The target is a nucleotidyltransferase from Bifidobacterium.

Target sequence: MKRDEDRTTRVEIPEDITPQQIADIARPIALRHHVNELYLFGSMARGEGRADSDIDFIYQFDDTANPMIDEWALRDDLTSTFGREIDLVKKRYITTELQDRLAEMQRVIFVNSITSKPMFRIV

Starting minibinder: MSKMEKMKKKMKEQAKKLGLSIKRFEKALKRFEKEQERMAKKYPLLYGDPDAGLLILLDFFKDFVKAEEERKKKQQ

The two are predicted to dock like this:
């Protein structure tokens, strides 16, 4: 009498979408939009995603990009491809120190919350 | 007026001085603000912080100016 629960759990769990599968799908999309660094982070990188989980990326454009156009096109293509909310964080927000001491402390806490856990390099 | 609203006003004035479309600027800004509100709910320590928010807003304006200048070059 638990067959449906078992099938539902297995359908929405990592076997359907692994970090490697996300990487293989996202890589050509990212390269098409002039991305030269892409990392998967968050629950999907840890294999803890649910069917409704966001997919979280850190990204950087190369110098040929039109960042205004390419960012929205990248987001749209990833969203339509994966059918999920896509969160994009620019790498410079991870690496750029802020002048205000309190804001910098908060930025470091945010960065540590991401970088202290597994990430998956795609590009 | 908040630091963010003062900066947006300065950006609009700068866009006018550069001869850029104010209509396209306001449209781009509205899309940007909607996304930033969404991200601030998930990552409040970065996207919800006023000083980081100013950095992110300046980054948006730099990108807008670059895109508009490239568009103008293609029209020549």
């Amino acid at each position: 009498m638990k067959r449906d629960e078992d099938r539902t759990t297995r359908v929405e769990i990592p076997e359907d979408i692994t970090p490697q599968q996300i990487a293989d799908i996202a890589r050509p999309i990212a390269l098409r939009h002039h991305v030269n660094e892409l990392y998967l982070f968050g629950s999907m990188a840890r294999g803890e995603g649910r069917a409704d989980s966001d997919i979280d990326f850190i990204y950087q454009f190369d110098d040929t990009a039109n960042p205004m156009i390419d960012e929205w096109a990248l987001r749209d293509d990833l969203t339509s491809t994966f059918g999920r909310e896509i969160d994009l964080v620019k790498k410079r927000y991870i690496t750029t120190e802020l002048q205000d001491r309190l804001a910098e402390m908060q930025r470091v806490i945010f960065v540590n919350s991401i970088t202290s856990k597994p990430m998956f390099r795609i590009v | 007026m908040s630091k963010m609203e003062k900066m947006k006003k300065k950006m609009k004035e700068q866009a006018k001085k550069l001869g850029l479309s104010i209509k396209r600027f306001e449209k781009a800004l509205k899309r940007f603000e909607k996304e930033q509100e969404r991200m601030a709910k998930k990552y409040p320590l970065l996207y919800g912080d006023p000083d980081a928010g100013l950095l992110i807003l300046l980054d948006f304006f730099k990108d807008f100016v670059k895109a508009e200048e490239e568009r103008k070059k293609k029209q020549q």

All structures and effects described here are model predictions, and none has been measured in an experiment.

Might the D49T+D51P variant be expected to bind the target more poorly than the starting design? No; it should bind better. In a binder loop, Thr49 meets target Gln106 where the aspartate met Ala103. Near the start of binder helix 4, Pro51 still rests against target Asp100 and Ala103, but without placing a negative charge beside Asp100. Relieved repulsion and proline's fit at a helix start may both help, though neither mutation is tried alone. This variant becomes the template, the best design so far, which takes new mutations until a variant outranks it.

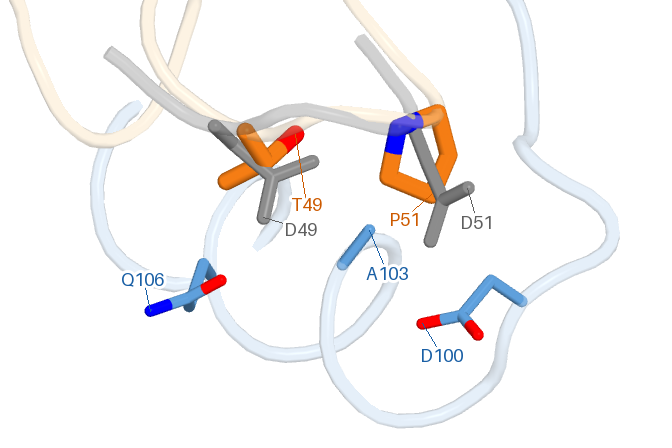
D49T and D51P beside target Asp100, Ala103 and Gln106, with old side chains in gray, new ones in orange and target residues in blue. These views use one predicted model apiece and draw its polar contacts as dashes; the text goes by what most predictions agree on, which may be fewer bonds.

Does R38Y+I56L improve binding to the target? No, it makes predicted binding far worse. Arg38, on binder helix 2, forms salt bridges with target Glu85 and Asp87 and a hydrogen bond to the Ile86 backbone. Tyrosine offers those acids hydrogen bonds but no opposite charge. Since Leu56 in helix 4 preserves the contact with target Tyr93, the lost arginine is the likelier cause.

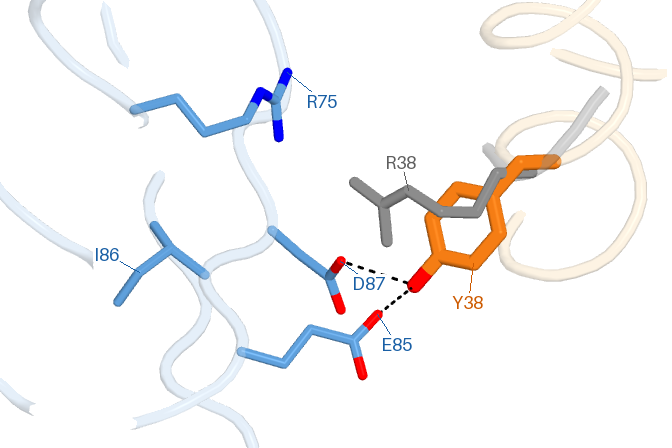
R38Y with target Arg75, Glu85, Ile86 and Asp87.

Where does K42R+A67P stand relative to the template? About level in predicted binding, so the template stays. On binder helix 2, Arg42 reproduces the lysine's salt bridges to target Asp54, Asp56 and Asp87, suggesting that either positive side chain suits this acidic cluster. In helix 4, Pro67 gives up the alanine's contact with target Met68 and only grazes Asn66, at no evident net cost.

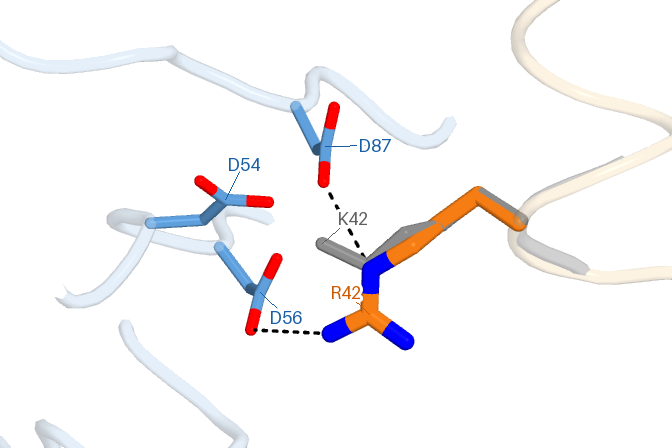
K42R with target Asp54, Asp56 and Asp87.

Should L46P+K66D go into an affinity-maturation round? No; it is predicted to undermine binding severely. Leu46, in binder helix 3, lies against target Ile94 and Phe110, whereas proline retains only Phe110. Proline also lacks a backbone NH and may distort this short helix. Binder position 66 hardly reaches the target as either lysine or aspartate, which points toward L46P without proving it responsible.

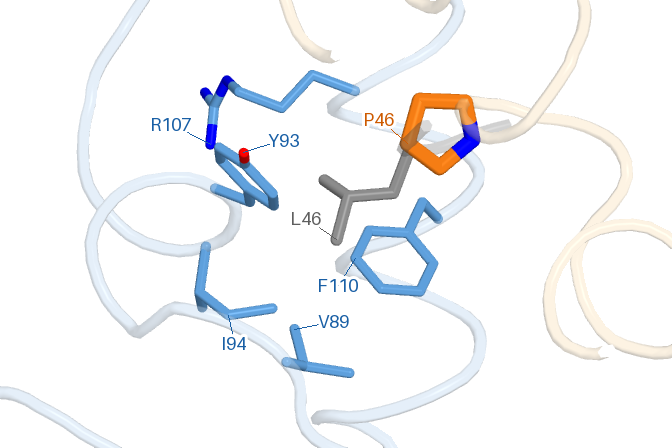
L46P with target Val89, Tyr93, Ile94, Arg107 and Phe110.

Would T49L+D59W disrupt binding to the target? Yes, the predicted disruption is large. Leu49 extends the binder loop's reach from target Gln106 to Ala103 and Arg107, and Trp59 in helix 4 adds target Thr96. But the binder's Asp59 had a salt bridge to target Lys90 and a hydrogen bond to Tyr93, and both disappear. Extra bulk seems a poor substitute for matched polar groups.

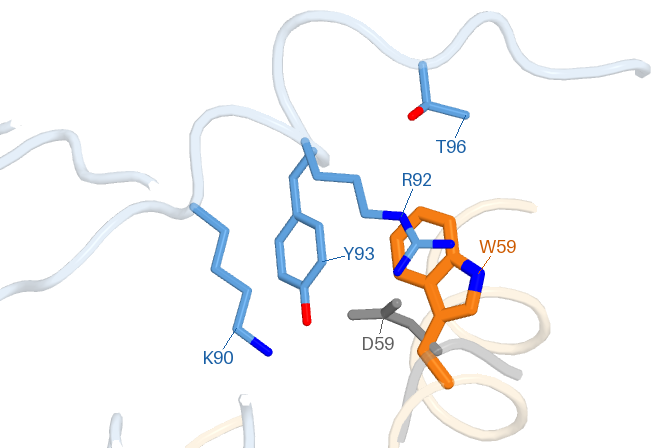
D59W with target Lys90, Arg92, Tyr93 and Thr96.

Should L45G+I56V be considered a downgrade from the template? No, it is predicted to be a lateral move, and it is not kept. Glycine in binder helix 3 surrenders the leucine's packing against target Gln106 and Ile109, while Val56 still reaches target Tyr93. Leu45 may contribute little, or changes elsewhere may compensate, such as a new salt bridge from binder Arg31 to target Asp76.

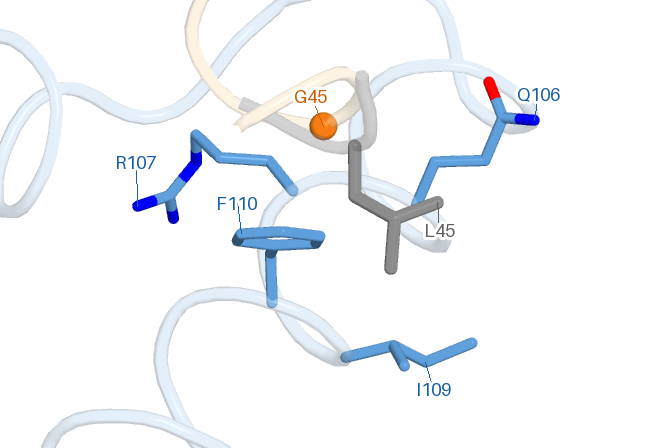
L45G with target Gln106, Arg107, Ile109 and Phe110.

Might Y43F+K62E be expected to bind more poorly? No; it should bind better, and it becomes the template. In the loop after binder helix 2, Phe43 loses the tyrosine's hydrogen bond to target Asp56 but stays nestled among Phe41, Asp87, Val89 and Phe110. The ring appears to matter more than the hydroxyl in this largely nonpolar site. In helix 4, Glu62 forms a salt bridge with target Arg92, where lysine had no lasting contact. Either mutation could account for the gain.

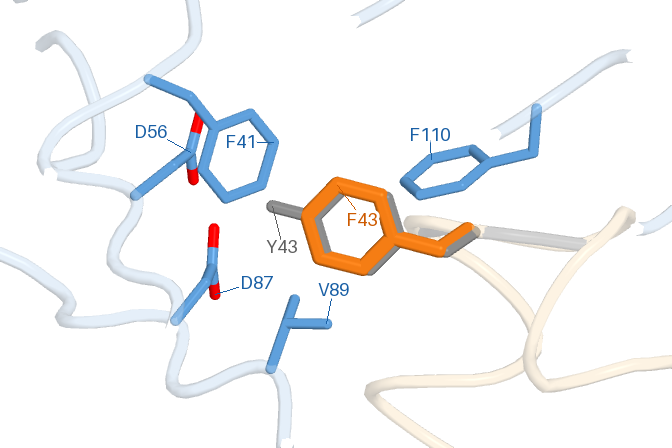
Y43F with target Phe41, Asp56, Asp87, Val89 and Phe110.

Does A28M+R31Y improve binding? No, the prediction is roughly neutral, leaving the template unchanged. Both positions lie on binder helix 2. The longer Met28 settles against target Met68, which alanine only brushed, while Tyr31 exchanges the arginine's contact with target Trp72 for a hydrogen bond to Glu71. Nearby, binder Glu35 loses its packing against target Trp72 and Arg75, so gains and losses may cancel.

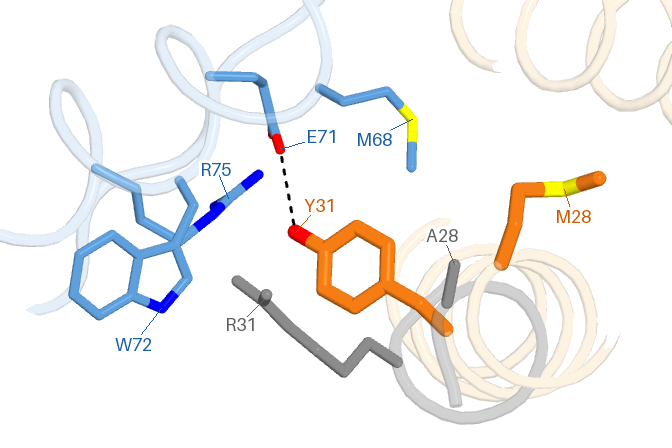
A28M and R31Y with target Met68, Glu71, Trp72 and Arg75.

Where does E62D+F64M stand against the template? Behind it in predicted binding. On binder helix 4, the shorter Asp62 no longer reaches target Arg92. Met64 still touches target Met68, but with a flexible chain in place of a broad, rigid ring. The broken salt bridge is the most visible change, yet that does not make it the cause: a poorer fit at position 64 is also plausible.

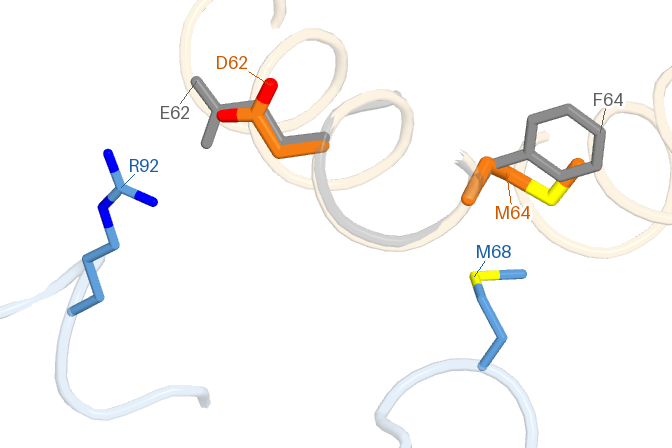
E62D and F64M with target Met68 and Arg92.

Should R31L+E62Q go forward for affinity maturation? It is optional, as predicted binding is essentially unaffected, and the template is retained. Binder Leu31 drops the arginine's contact with target Trp72, and the uncharged Gln62 only skims target Arg92. Neither the Trp72 contact nor the salt bridge from position 62 looks essential, which shifts suspicion for the previous variant's decline toward F64M.

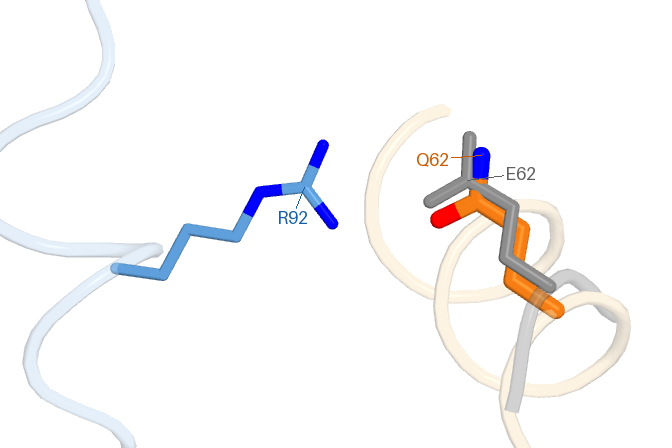
E62Q with target Arg92.

Would K42M+P51H disrupt binding? Yes, binding is predicted to weaken. Methionine has roughly lysine's reach but no charge, so binder position 42 loses its salt bridges to target Asp54 and Asp87. His51 keeps the proline's contacts with target Asp100 and Ala103 and adds Leu98. Given that arginine was tolerated at 42, the missing charge is a reasonable explanation, although losing the proline may also count.

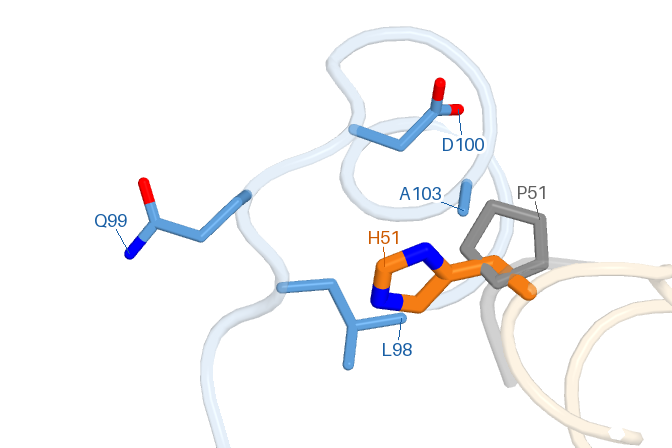
P51H with target Leu98, Gln99, Asp100 and Ala103.

Is R31K+F64D a downgrade from the template? Yes, a steep one by prediction, and the variant cannot be placed on the target with confidence. In the template, binder Arg31 lies against target Trp72 and binder Phe64 against target Met68. Position 31 has already accepted tyrosine and leucine, so F64D is the stronger suspect. A carboxylate suits a nonpolar neighbor poorly and might also unsettle the binder's fold.

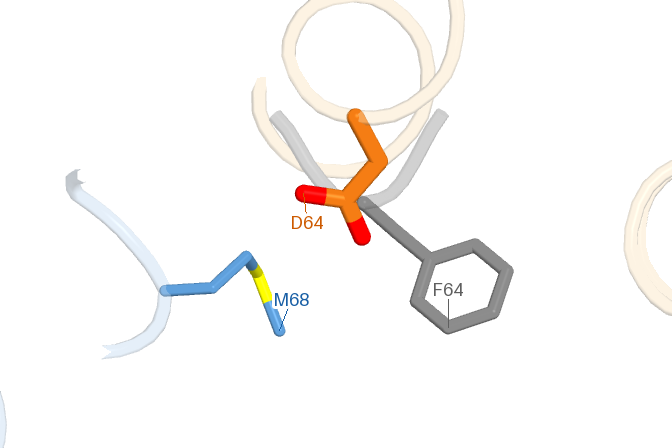
F64D, overlaid on the template's pose, with target Met68.

Might R38W+D59M be expected to bind more poorly? Yes, much poorer binding is expected. Binder Trp38 touches target Glu85 but forfeits the salt bridges to Glu85 and Asp87 and the hydrogen bond to the Ile86 backbone. Binder Met59 lies along target Arg92, Tyr93 and Thr96, without the aspartate's bridges to Lys90 and Arg92 or its hydrogen bond to Tyr93. Both sites probably need complementary charge as well as contact.

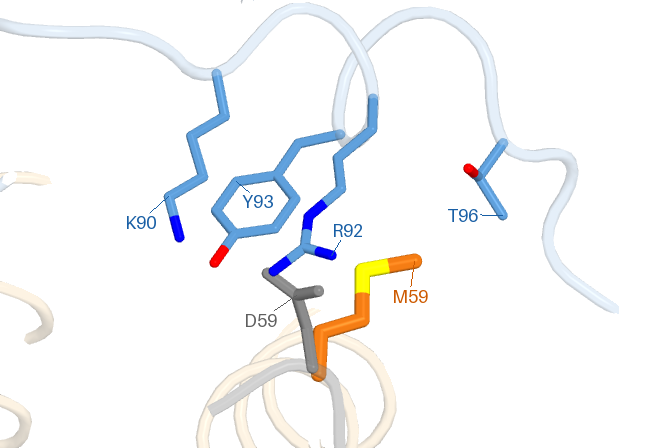
D59M with target Lys90, Arg92, Tyr93 and Thr96.

Does E35Y+K66F improve binding? Yes, it is predicted to, and this pair joins the template. On binder helix 2, Tyr35 gives up the glutamate's salt bridge to target Arg75 and its contact with Trp72, but still lies against Arg75 and hydrogen-bonds to the Leu88 backbone. In helix 4, Phe66 covers target Asn66 and Pro67, where lysine made only glancing contacts. Together the rings may outweigh the salt bridges lost, which include binder Asp59 to target Lys90 and binder Glu62 to target Arg92.

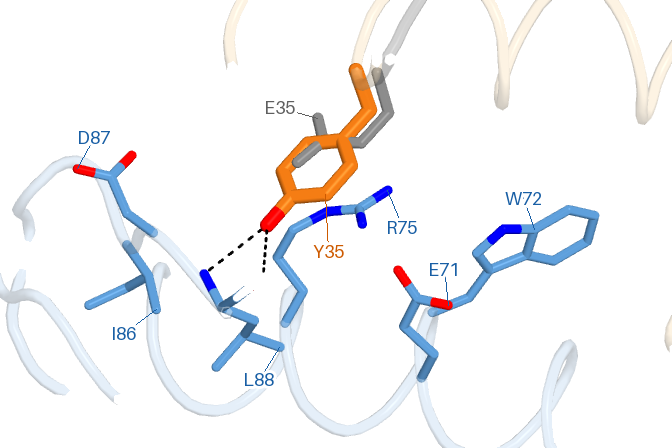
E35Y with target Glu71, Trp72, Arg75, Ile86, Asp87 and Leu88.

Where does L45E+L55N stand relative to the template? It falls behind in predicted binding. Binder Glu45 keeps target Gln106 and trades Ile109 for Phe110, bringing a charge against a nonpolar ring. In helix 4, Asn55 loses the leucine's packing against target Tyr93 and Thr96 and scarcely reaches Leu98. Because glycine was tolerated at 45, the cost more likely comes from the new charge there or from losing Leu55.

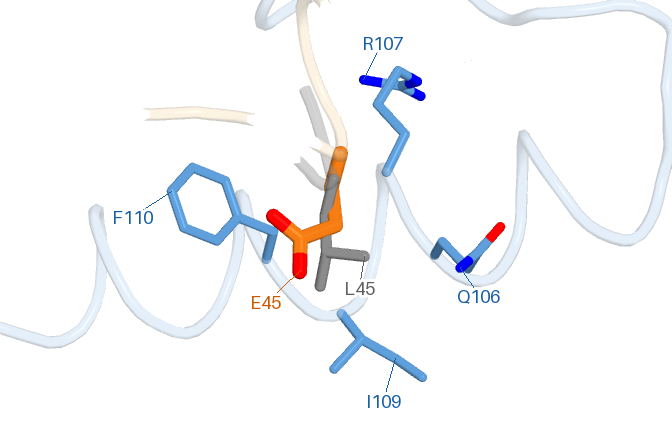
L45E with target Gln106, Arg107, Ile109 and Phe110.

Should R38F+D59Q go into an affinity-maturation round? No; predicted binding deteriorates sharply, and no reliable bound arrangement emerges. Phenylalanine cannot supply the salt bridges that binder Arg38 makes with target Glu85 and Asp87. Glutamine can hydrogen-bond, but lacks the charge that pairs binder Asp59 with target Arg92. This reinforces the inference that charge matters at one or both positions.

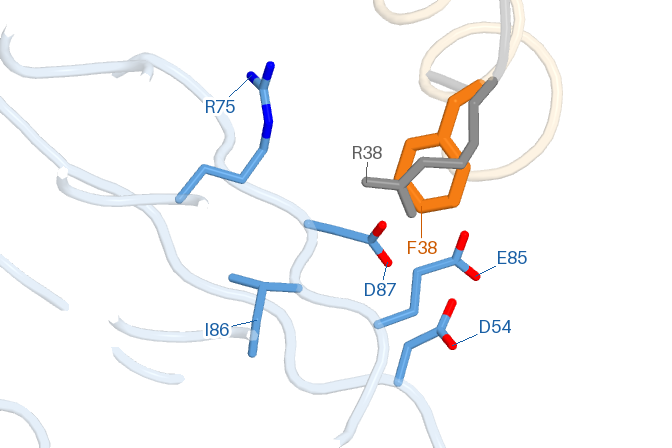
R38F, overlaid on the template's pose, with target Asp54, Arg75, Glu85, Ile86 and Asp87.

Would M4L+I56V disrupt binding? Yes, weaker binding is predicted. Position 4, in binder helix 1, has no sustained contact with the target before or after, and Val56 touches target Tyr93 as isoleucine did. Elsewhere, binder Tyr47 loses its hydrogen bond to the target's Lys90 backbone, while some salt bridges return. I56V was part of a neutral variant earlier, and the contacts do not clearly explain this decline.

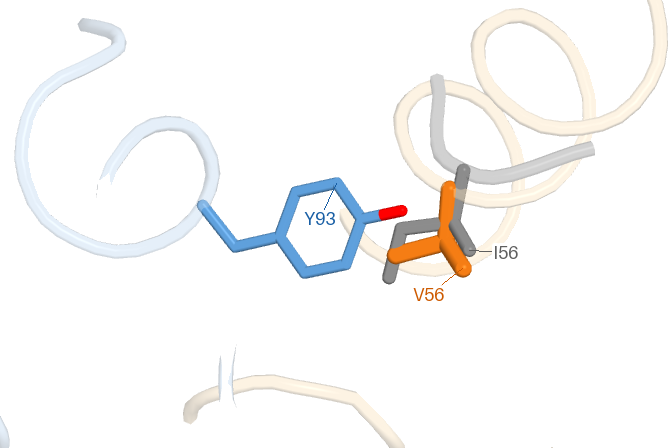
I56V with target Tyr93.

Should Y47W+P51K be considered a downgrade? Yes, a large one in predicted binding. In binder helix 3, Trp47 still meets target Val89 and Tyr93 but loses the tyrosine's hydrogen bond to the Lys90 backbone. Binder Lys51 touches target Asp100 and Ala103 without forming a salt bridge. The bulkier ring may shift the binder, whose Arg38 also loses its bond to the target's Ile86 backbone, and proline's rigidity may be missed.

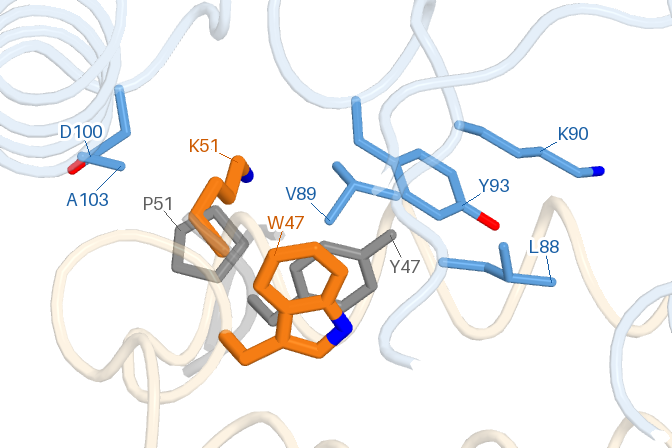
Y47W and P51K with target Leu88, Val89, Lys90, Tyr93, Asp100 and Ala103.

Might Y35R+F60I be expected to bind more poorly? Yes, poorer binding is expected. Binder Arg35 loses the tyrosine's hydrogen bond to the target's Leu88 backbone and only grazes Glu71, Arg75 and Tyr93, perhaps discouraged by the like charge of Arg75. In helix 4, Ile60 hardly reaches target Met68, which the phenylalanine pressed against. Either lost ring could be responsible.

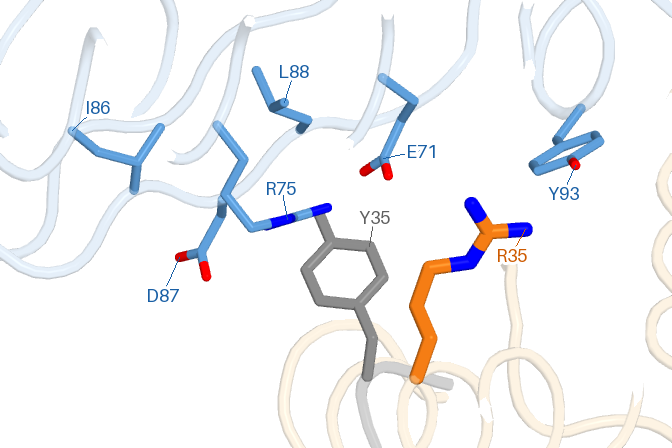
Y35R with target Glu71, Arg75, Ile86, Asp87, Leu88 and Tyr93.

The best design overall carries E35Y+Y43F+D49T+D51P+K62E+K66F. It is predicted to bind far better than the starting design, with a confidently modelled interface.

Final sequence: MSKMEKMKKKMKEQAKKLGLSIKRFEKALKRFEKYQERMAKKFPLLYGTPPAGLLILLDFFEDFVFAEEERKKKQQ

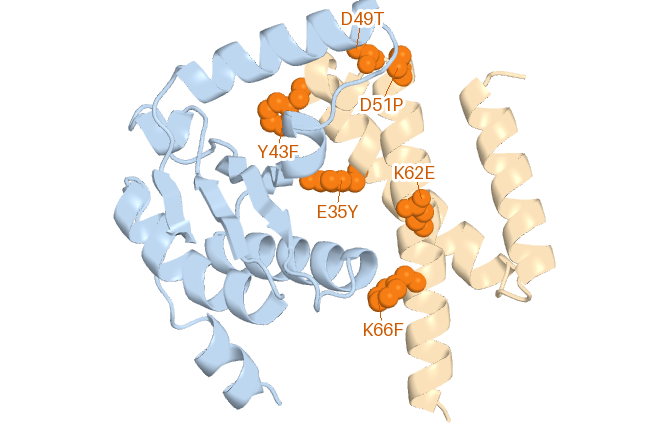
The final complex, with the target in pale blue, the binder in pale orange and side chains that differ from the start as orange spheres.

What does this target want from a binder? Every mutation was tried in a pair, so the roles of single positions remain inferences, but the predictions favor complementary charges flanking nonpolar contacts. Binder Arg38 and a lysine or arginine at 42 meet the target's acidic Asp54, Asp56, Glu85 and Asp87. Binder Asp59 pairs with target Arg92 and Tyr93, while binder Asp63, never varied, bridges to target Lys90.

Between these charges, the predictions favor binder Phe43, Leu46 and Tyr47 against the target surface formed by Phe41, Val89, Tyr93, Ile94 and Phe110, with binder Leu55 and Ile56 also against Tyr93. They favor phenylalanines at binder positions 60, 64 and 66 around target Pro67 and Met68, Tyr35 reaching the target's Leu88 backbone, and the uncharged Thr49 and Pro51 near target Gln106 and Asp100. Binder positions 28, 31 and 67 look more forgiving, and the salt bridge from 62 appears dispensable.

The predictions argue against removing the charges at binder positions 38, 42 or 59, putting proline at 46 or tryptophan at 47, and replacing the nonpolar side chains at 45, 55 or 64 with charged or polar ones. Touching more of the target does not appear to repay the loss of a well-matched interaction.